# A minibinder against NanR, mutation by mutation

A phenylalanine stands out on one helix of the transcriptional regulator NanR from Alphaproteobacteria, a large aromatic ring in a site rich in leucine, valine and alanine.

The target sequence is: MLSTSQHLGTRATSGAARAADAMVAGIEADIASGKLGDGSFLPAERELMAEYGVGRGVVREAVARLASRGLVEARPRFRPVVRRPGLDAALGALEGVVGHLLSAQAGVKNLYDTRVFLEAALARNAAINARKEDVATLRSALEMNEAAIPDSQEFYATDVGFHAVLYQITRNPVMPAVHKAFTAWLSPHWMRMPRSPERNRINFLSHREICMAIIDRDPDGAERALLNHLSAAWEYVRGTFDMP

The starting minibinder, 73 residues long, is: MSEEEMEEAIKNLKNFIEALEEAIDEDEFVMRFVKDPDDKKEIADYIDFADFMIDIASDRIARIKREMERRRQ

Predicted structure:
Amino acid sequence: MLSTSQHLGTRATSGAARAADAMVAGIEADIASGKLGDGSFLPAERELMAEYGVGRGVVREAVARLASRGLVEARPRFRPVVRRPGLDAALGALEGVVGHLLSAQAGVKNLYDTRVFLEAALARNAAINARKEDVATLRSALEMNEAAIPDSQEFYATDVGFHAVLYQITRNPVMPAVHKAFTAWLSPHWMRMPRSPERNRINFLSHREICMAIIDRDPDGAERALLNHLSAAWEYVRGTFDMP
Amino acid sequence: MSEEEMEEAIKNLKNFIEALEEAIDEDEFVMRFVKDPDDKKEIADYIDFADFMIDIASDRIARIKREMERRRQ
């Protein structure tokens, strides 16, 4: 609770805050409806003062809040420009999640652990929810992976393809995009790893174990097989990053 | 995994959940301004994805906490 000496200032600030709230809501509604079009100028400061019956300070606060939400682009000495957020803004929010993880933590290990975490859950999900057609797709991917054992470049492509099925089973179109992002991140490191038909066969056998657990409707087994597979893969990948 | 490592994992997962919740809030805000039905569906898919990730992260935290309790006994 504020002190008595601050009471007068708090009351005035509360009134100004309510006025700024109302202006922000009104302008947001005009942007949402299209009354204020994307790329148009926001009404001049004096027009807003008159329209909403508020002082210059309230207008400037409201504009700053709209700018912080990305609804207007404010520039010194220029009228703010209306910006209608769209698909790119929504995608940017997801990109912010990835950036938050990388900037706050160890980066490489954290991002790899995020992949392991996600794919273990996807293997579990597949064991529970895969349809007959999903199982057929997974079997086909496994067959292509086996056939590719003698050719490490082909084996890598079919490895990516096997894991991609786990993402596809979710039937959320964001999931294939996430898989593609992890693949793009890991691709240079995979290319630097020692490769051999013997190692490829070991990885194929791991994929087969995951596939069989999914067919058997064993979510714990699928998750465990996936975790074991990717944990083993980390030991080879870790050496390809620039470490002291 | 040591108890210290398990506590750090929980902290990182909670931070991840918080970031996902913020992304959902932003996407719900953006949805208010989007008119194209195809774009609305795509943003809904983003929200559904983030919700799925929150569920997975929450389940992982719960499993770590159960393991920590098991070791303390």

Nothing here has been measured, and both the structures and the effects of the mutations are computational predictions.

That ring is the target's Phe117. The binder's second helix passes over it and over the target's Val174 and Met175, while its first helix follows the target's Ala90, Ala93 and Val97. The starting design is our first running best.

## Round 1: phenylalanine 49 to methionine

The binder's Phe49, on the second helix, sits among the target's Leu94, Val174, Met175 and Val178. With methionine there, predicted binding is about the same, and the running best stands. Met49 touches Asn172 and Met175, while the binder's Asn12 gains a hydrogen bond to the target's Asn110. A flexible nonpolar chain seems an adequate substitute.

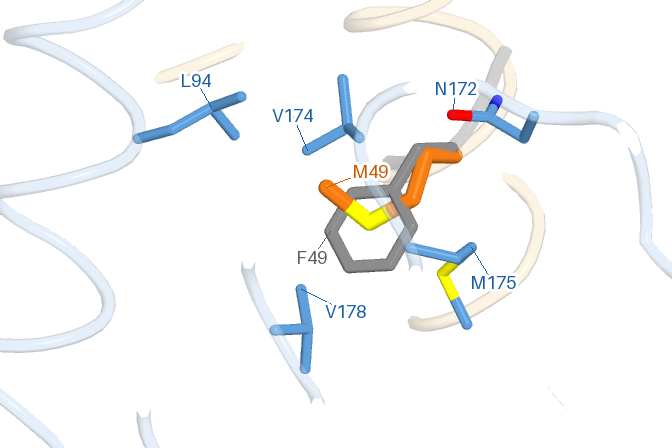
Binder phenylalanine 49 (gray) to methionine (orange), with the target's Leu94, Val174, Met175 and Val178 in blue. Throughout, dashed lines are the polar contacts of just the one model drawn; some don't hold up in repeat predictions, and the text doesn't count them.

## Round 2: phenylalanine 29 to serine, phenylalanine 49 to leucine

The binder's Phe29, on the first helix, leans on the target's Arg69 and Leu71, and Phe49 occupies the patch around Val174. Changing them to serine and leucine gives a poorer predicted binder, which is dropped. Ser29 has no lasting contact, and Leu49 reaches only Val174 and Met175. Lost nonpolar surface probably matters, but either mutation could be responsible.

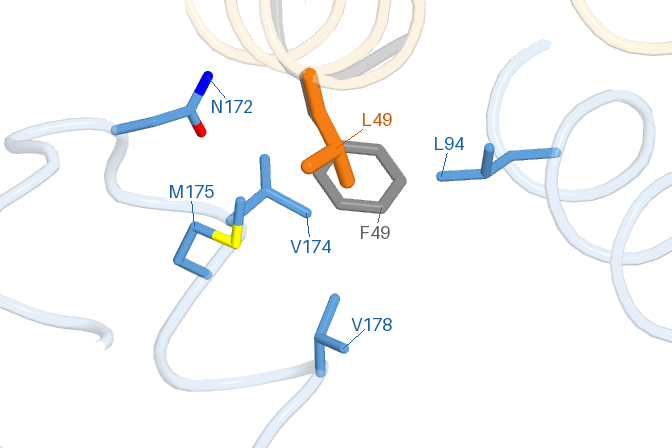
Binder phenylalanine 49 to leucine, beside the target's Leu94, Val174, Met175 and Val178.

## Round 3: aspartate 39 to leucine

Early in the second helix, the binder's Asp39 rests against the target's Leu87. The leucine variant is a poorer predicted binder, so aspartate stays. Leu39 adds the target's Gly86, but the binder's Phe16 loses Val97 and its Tyr46 loses Leu87. Aspartate often stabilizes the start of a helix, and removing it may disturb how the binder sits.

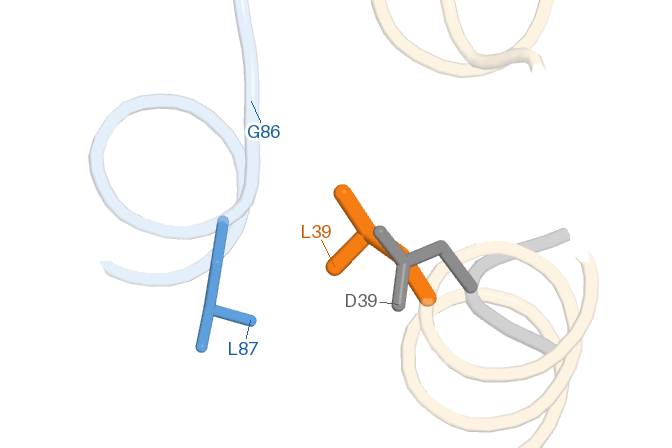
Binder aspartate 39 to leucine, next to the target's Gly86 and Leu87.

## Round 4: alanine 23 to tyrosine

The binder's Ala23, on the first helix, touches the target's Ala93. Tyrosine makes neither a better nor a poorer predicted binder and is not kept. It hydrogen-bonds to the target's Ala90 backbone and adds Leu94 and Val97. However, the binder's Phe16 and Glu26 lose contacts on that same target helix, so gains and losses may cancel.

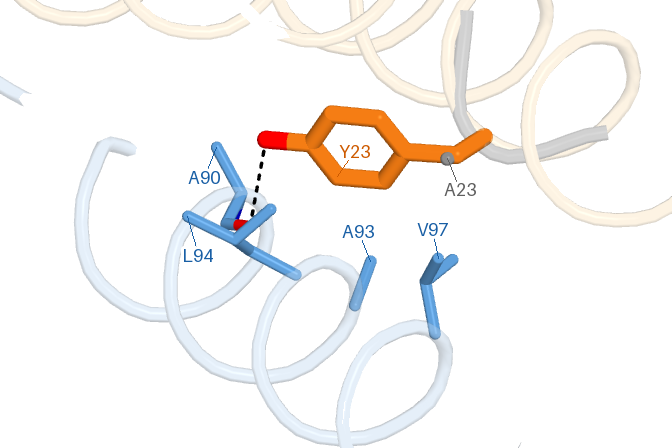
Binder alanine 23 to tyrosine, with the target's Ala90, Ala93, Leu94 and Val97.

## Round 5: phenylalanine 16 to leucine, phenylalanine 49 to methionine

The binder's Phe16, lying against the target's Val97 and Leu101, becomes leucine, and Phe49, by Val174, again becomes methionine. The result is a comparable predicted binder, and both phenylalanines stay. Leu16 meets the target's Leu101 and Phe117, while Met49 holds Leu94, Val174 and Met175. Apparently enough hydrophobic contact survives without the rings.

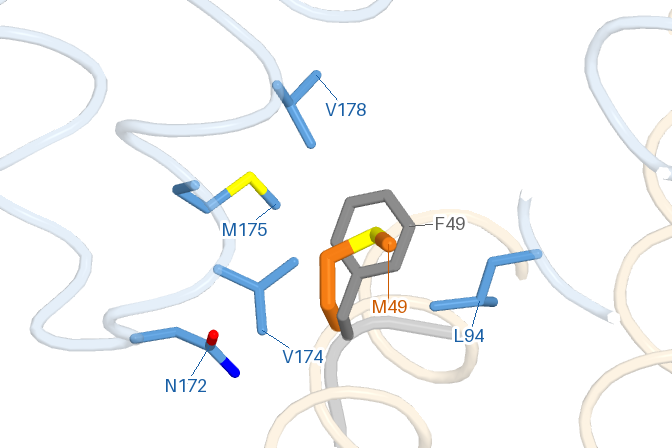
Binder phenylalanine 49 to methionine, among the target's Leu94, Val174, Met175 and Val178.

## Round 6: phenylalanine 52 to glutamine

On the second helix, the binder's Phe52 bridges the target's Leu122 and Met175. Glutamine leaves predicted binding essentially unchanged and is not adopted. Gln52 only grazes the target's Asn172 and Met175, which suggests that the ring's contacts are dispensable in this design.

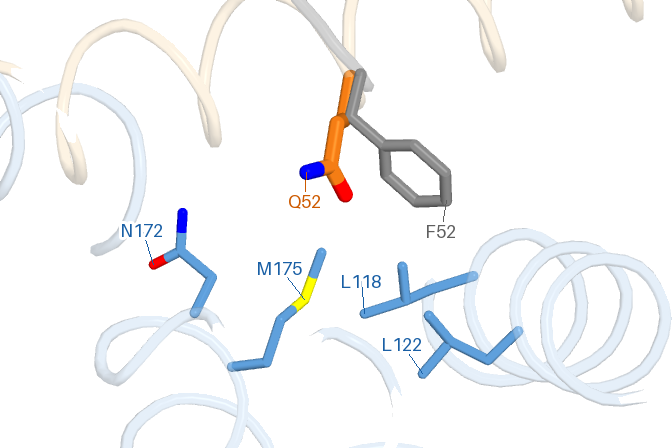
Binder phenylalanine 52 to glutamine, near the target's Leu118, Leu122, Asn172 and Met175.

## Round 7: alanine 23 to isoleucine, phenylalanine 52 to alanine

The binder's Ala23, by the target's Ala93, grows to isoleucine, while Phe52, by Leu122 and Met175, shrinks to alanine. This is a poorer predicted binder and is set aside. Ile23 reaches the target's Leu94 and Val97, Ala52 holds nothing consistently, and the binder's Asp45 loses its hydrogen bond to Asn172. A gap at 52 or crowding at 23 could account for it.

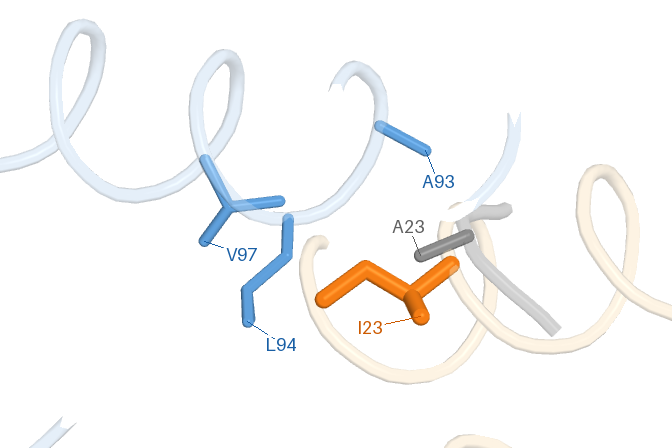
Binder alanine 23 to isoleucine, with the target's Ala93, Leu94 and Val97.

## Round 8: aspartate 45 to glutamate

The binder's Asp45, on the second helix, meets a target loop, making a backbone hydrogen bond with Asn172 and touching Pro173. Glutamate yields an equivalent predicted binder, leaving the running best in place. Glu45 merely brushes those residues, so a longer acidic chain seems to offer the loop little.

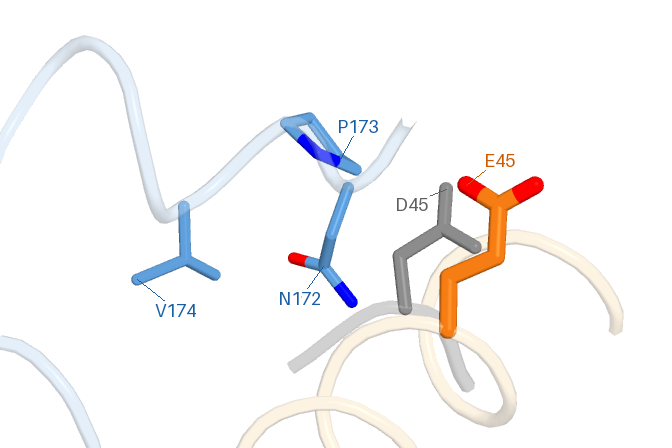
Binder aspartate 45 to glutamate, beside the target's Asn172, Pro173 and Val174.

## Round 9: aspartate 45 to tyrosine

The same binder Asp45, against the target's Asn172 and Pro173, now becomes tyrosine. The design is a better predicted binder and becomes the running best. Tyr45 preserves the backbone hydrogen bond and lies against both Asn172 and Pro173. A broad, uncharged ring probably covers this loop better than either acid, and aromatic rings commonly pair well with proline.

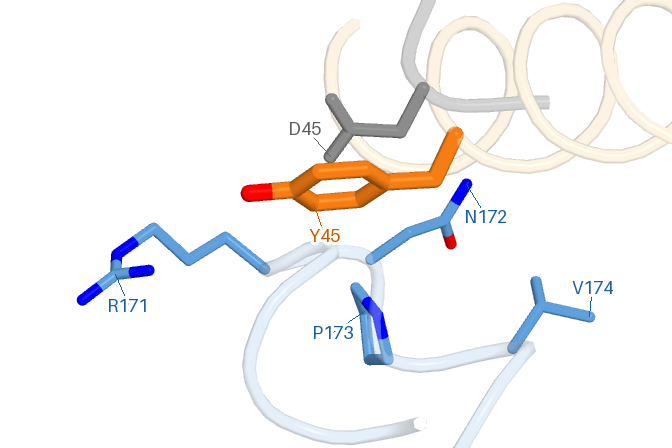
Binder aspartate 45 to tyrosine, with the target's Arg171, Asn172, Pro173 and Val174.

## Round 10: isoleucine 56 to valine

In the running best, Ile56 on the binder's second helix contacts the target's Phe117, Leu118 and Ala121. Trimming it to valine makes little difference to predicted binding, and isoleucine remains. Val56 gives up Leu118 but retains Phe117 and Ala121, which appears to suffice.

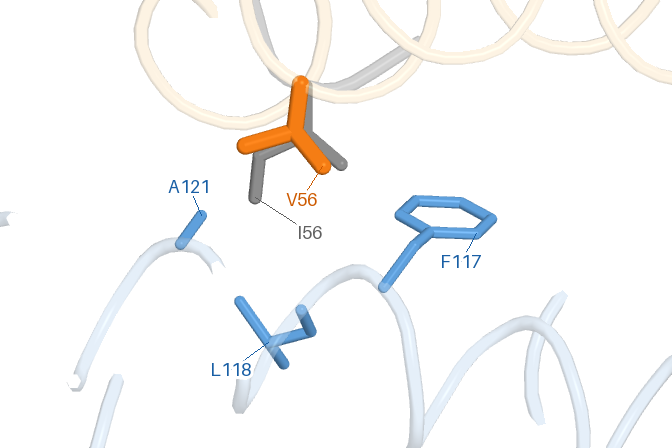
Binder isoleucine 56 to valine, by the target's Phe117, Leu118 and Ala121.

## Round 11: phenylalanine 52 to leucine

The binder's Phe52 now touches the target's Leu118, Ala121, Leu122 and Met175. Leucine produces a poorer predicted binder and is discarded. Leu52 keeps Met175 but trades the others for the target's Thr170. Since glutamine is tolerated in round 6, lost contact alone is an incomplete explanation, and leucine's branched shape may fit awkwardly.

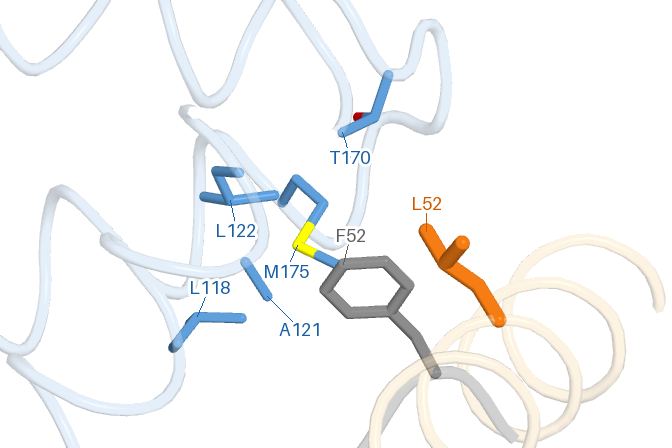
Binder phenylalanine 52 to leucine, among the target's Leu118, Ala121, Leu122, Thr170 and Met175.

## Round 12: leucine 20 to valine

From the first helix, the binder's Leu20 presses on the target's Val97. With valine the design is a poorer predicted binder, so leucine is retained. Val20 still reaches Val97, but the binder's Tyr46 loses the target's Leu87 and Ala90. Valine is shorter and less at home in a helix, so it may unsettle the surrounding packing.

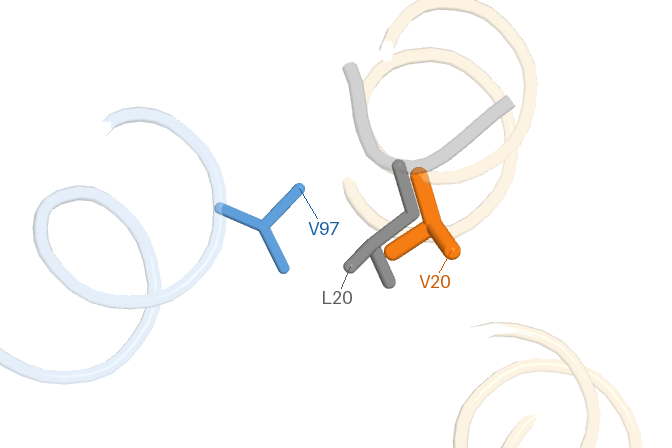
Binder leucine 20 to valine, next to the target's Val97.

## Round 13: alanine 19 to leucine, glutamate 26 to isoleucine

On the binder's first helix, Ala19 just skims the target's Val97, and Glu26 rests on Ala93. Leucine at 19 and isoleucine at 26 together make a better predicted binder, and both are carried forward. Leu19 covers the target's Val97 and His100, Ile26 keeps Ala93, and the binder's Phe16 gains His100, although some contacts with Ala90 and Ala93 lapse. Added nonpolar bulk plausibly suits this target helix, but neither mutation can be credited alone.

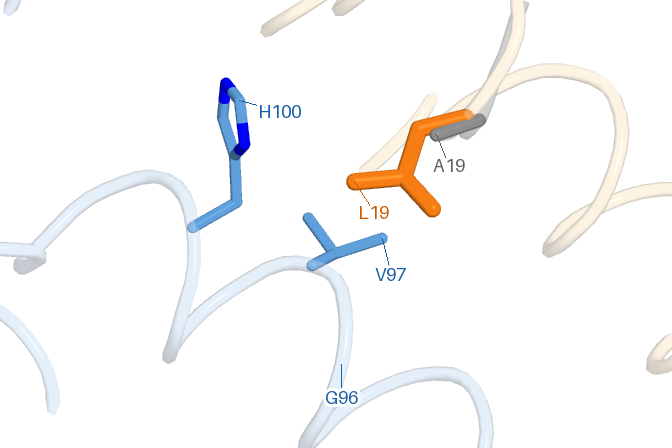
Binder alanine 19 to leucine, with the target's Gly96, Val97 and His100.

## Round 14: tyrosine 46 to tryptophan

The binder's Tyr46, on the second helix, nestles among the target's Leu87, Ala90, Leu91, Leu94 and Val174. A poorer predicted binder results from tryptophan, and tyrosine stays. Trp46 loses Leu87 and Ala90, and the binder's neighboring Phe49 comes away from Leu94 and Val98. The larger ring probably does not fit the space.

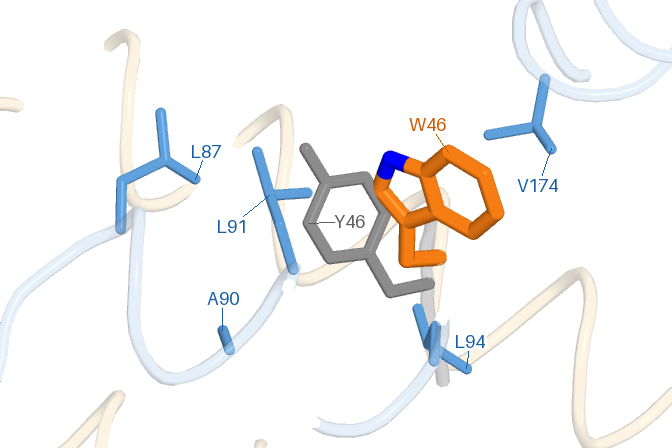
Binder tyrosine 46 to tryptophan, among the target's Leu87, Ala90, Leu91, Leu94 and Val174.

## Round 15: alanine 57 to serine

Ala57, on the binder's second helix, has no persistent contact with the target. Serine gives a better predicted binder and joins the running best. Ser57 makes only glancing contact with the target's Phe117, too little to explain the improvement.

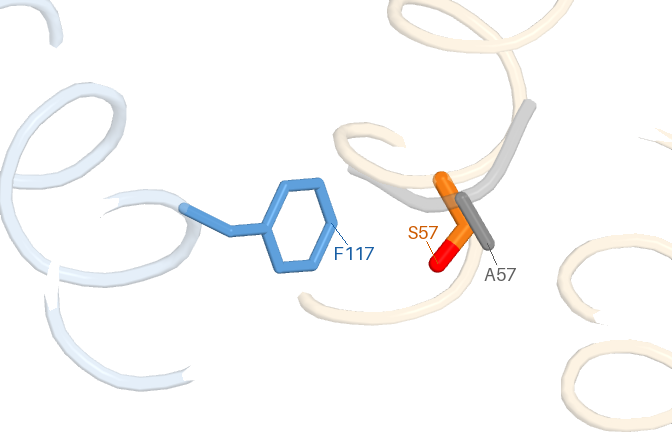
Binder alanine 57 to serine, near the target's Phe117.

## Round 16: glutamate 42 to glutamine, phenylalanine 52 to leucine

The binder's Glu42, on the second helix, lightly brushes the target's Leu87, while Phe52 contacts Leu122, Asn125 and Met175. Swapping in glutamine and leucine makes a poorer predicted binder, and neither is kept. Gln42 settles onto Leu87, and Leu52 again lies by the target's Thr170 and Met175. Leucine is the likelier cause, given its effect alone in round 11.

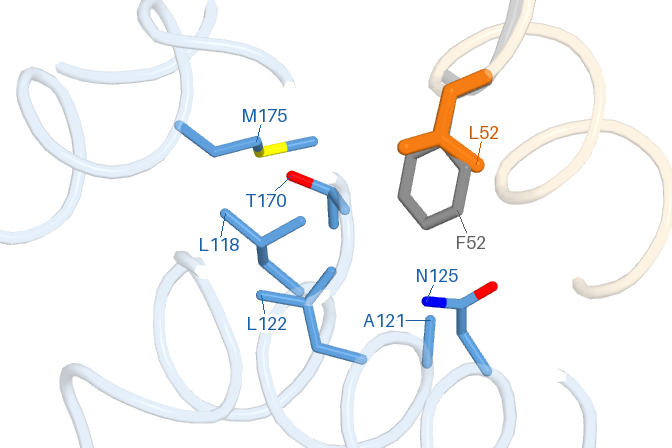
Binder phenylalanine 52 to leucine, with the target's Leu122, Asn125, Thr170 and Met175.

## Round 17: alanine 50 to phenylalanine

The binder's Ala50, a helical turn beyond Tyr46, does not reliably reach the target. The phenylalanine variant is a better predicted binder and takes over as the running best. Phe50 meets the target's Leu94 and Val97. The binder's Asp27 and Glu42 also engage Ala90 and Leu87, respectively, while Phe49 loses Val98. The ring likely fills hydrophobic space that alanine leaves empty.

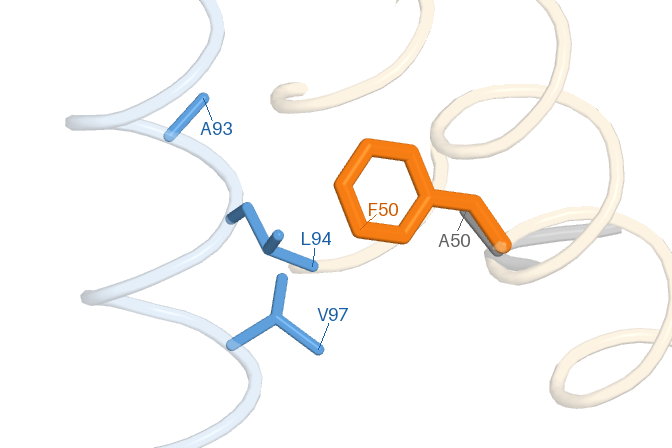
Binder alanine 50 to phenylalanine, beside the target's Ala93, Leu94 and Val97.

## The final design

The overall best carries alanine 19 to leucine, glutamate 26 to isoleucine, aspartate 45 to tyrosine, alanine 50 to phenylalanine and alanine 57 to serine. It is a far better predicted binder than the start, and its interface is modelled with confidence.

Its sequence is: MSEEEMEEAIKNLKNFIELLEEAIDIDEFVMRFVKDPDDKKEIAYYIDFFDFMIDISSDRIARIKREMERRRQ

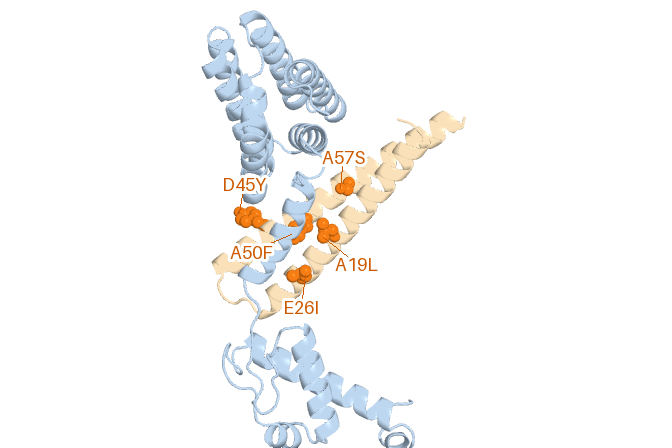
The final complex, with the target pale blue, the binder pale orange and the side chains that differ from the start as orange spheres.

## What NanR wants from a binder

The predictions favor broad nonpolar coverage of the target from Leu87 to Leu101. The binder's Tyr46, Phe49 and Phe50 surround the target's Leu94, while its Phe16, Leu19, Leu20 and Phe50 gather around Val97. Leucine at binder position 19 and isoleucine at 26 are favored as a pair. Tyrosine is preferred to an acid at 45, facing the target's Asn172 and Pro173, and serine to alanine at 57, for unclear reasons.

Toward the edges, the binder's Phe33 lies by the target's Leu71 and Pro85, and its Arg32 and Arg63 form salt bridges with Glu28 and Glu223, though no mutation tests these. There is some latitude in the binder too, with methionine at 49, glutamine at 52, valine at 56 and tyrosine at 23 each leaving predicted binding about level.

Hydrophobicity alone is not enough. The predictions disfavor leucine at binder positions 39 and 52, valine at 20 and tryptophan at 46, as well as the pairs Ser29 with Leu49 and Ile23 with Ala52. They favor keeping the closely fitted side chains and adding bulk where a small residue leaves nonpolar target surface uncovered.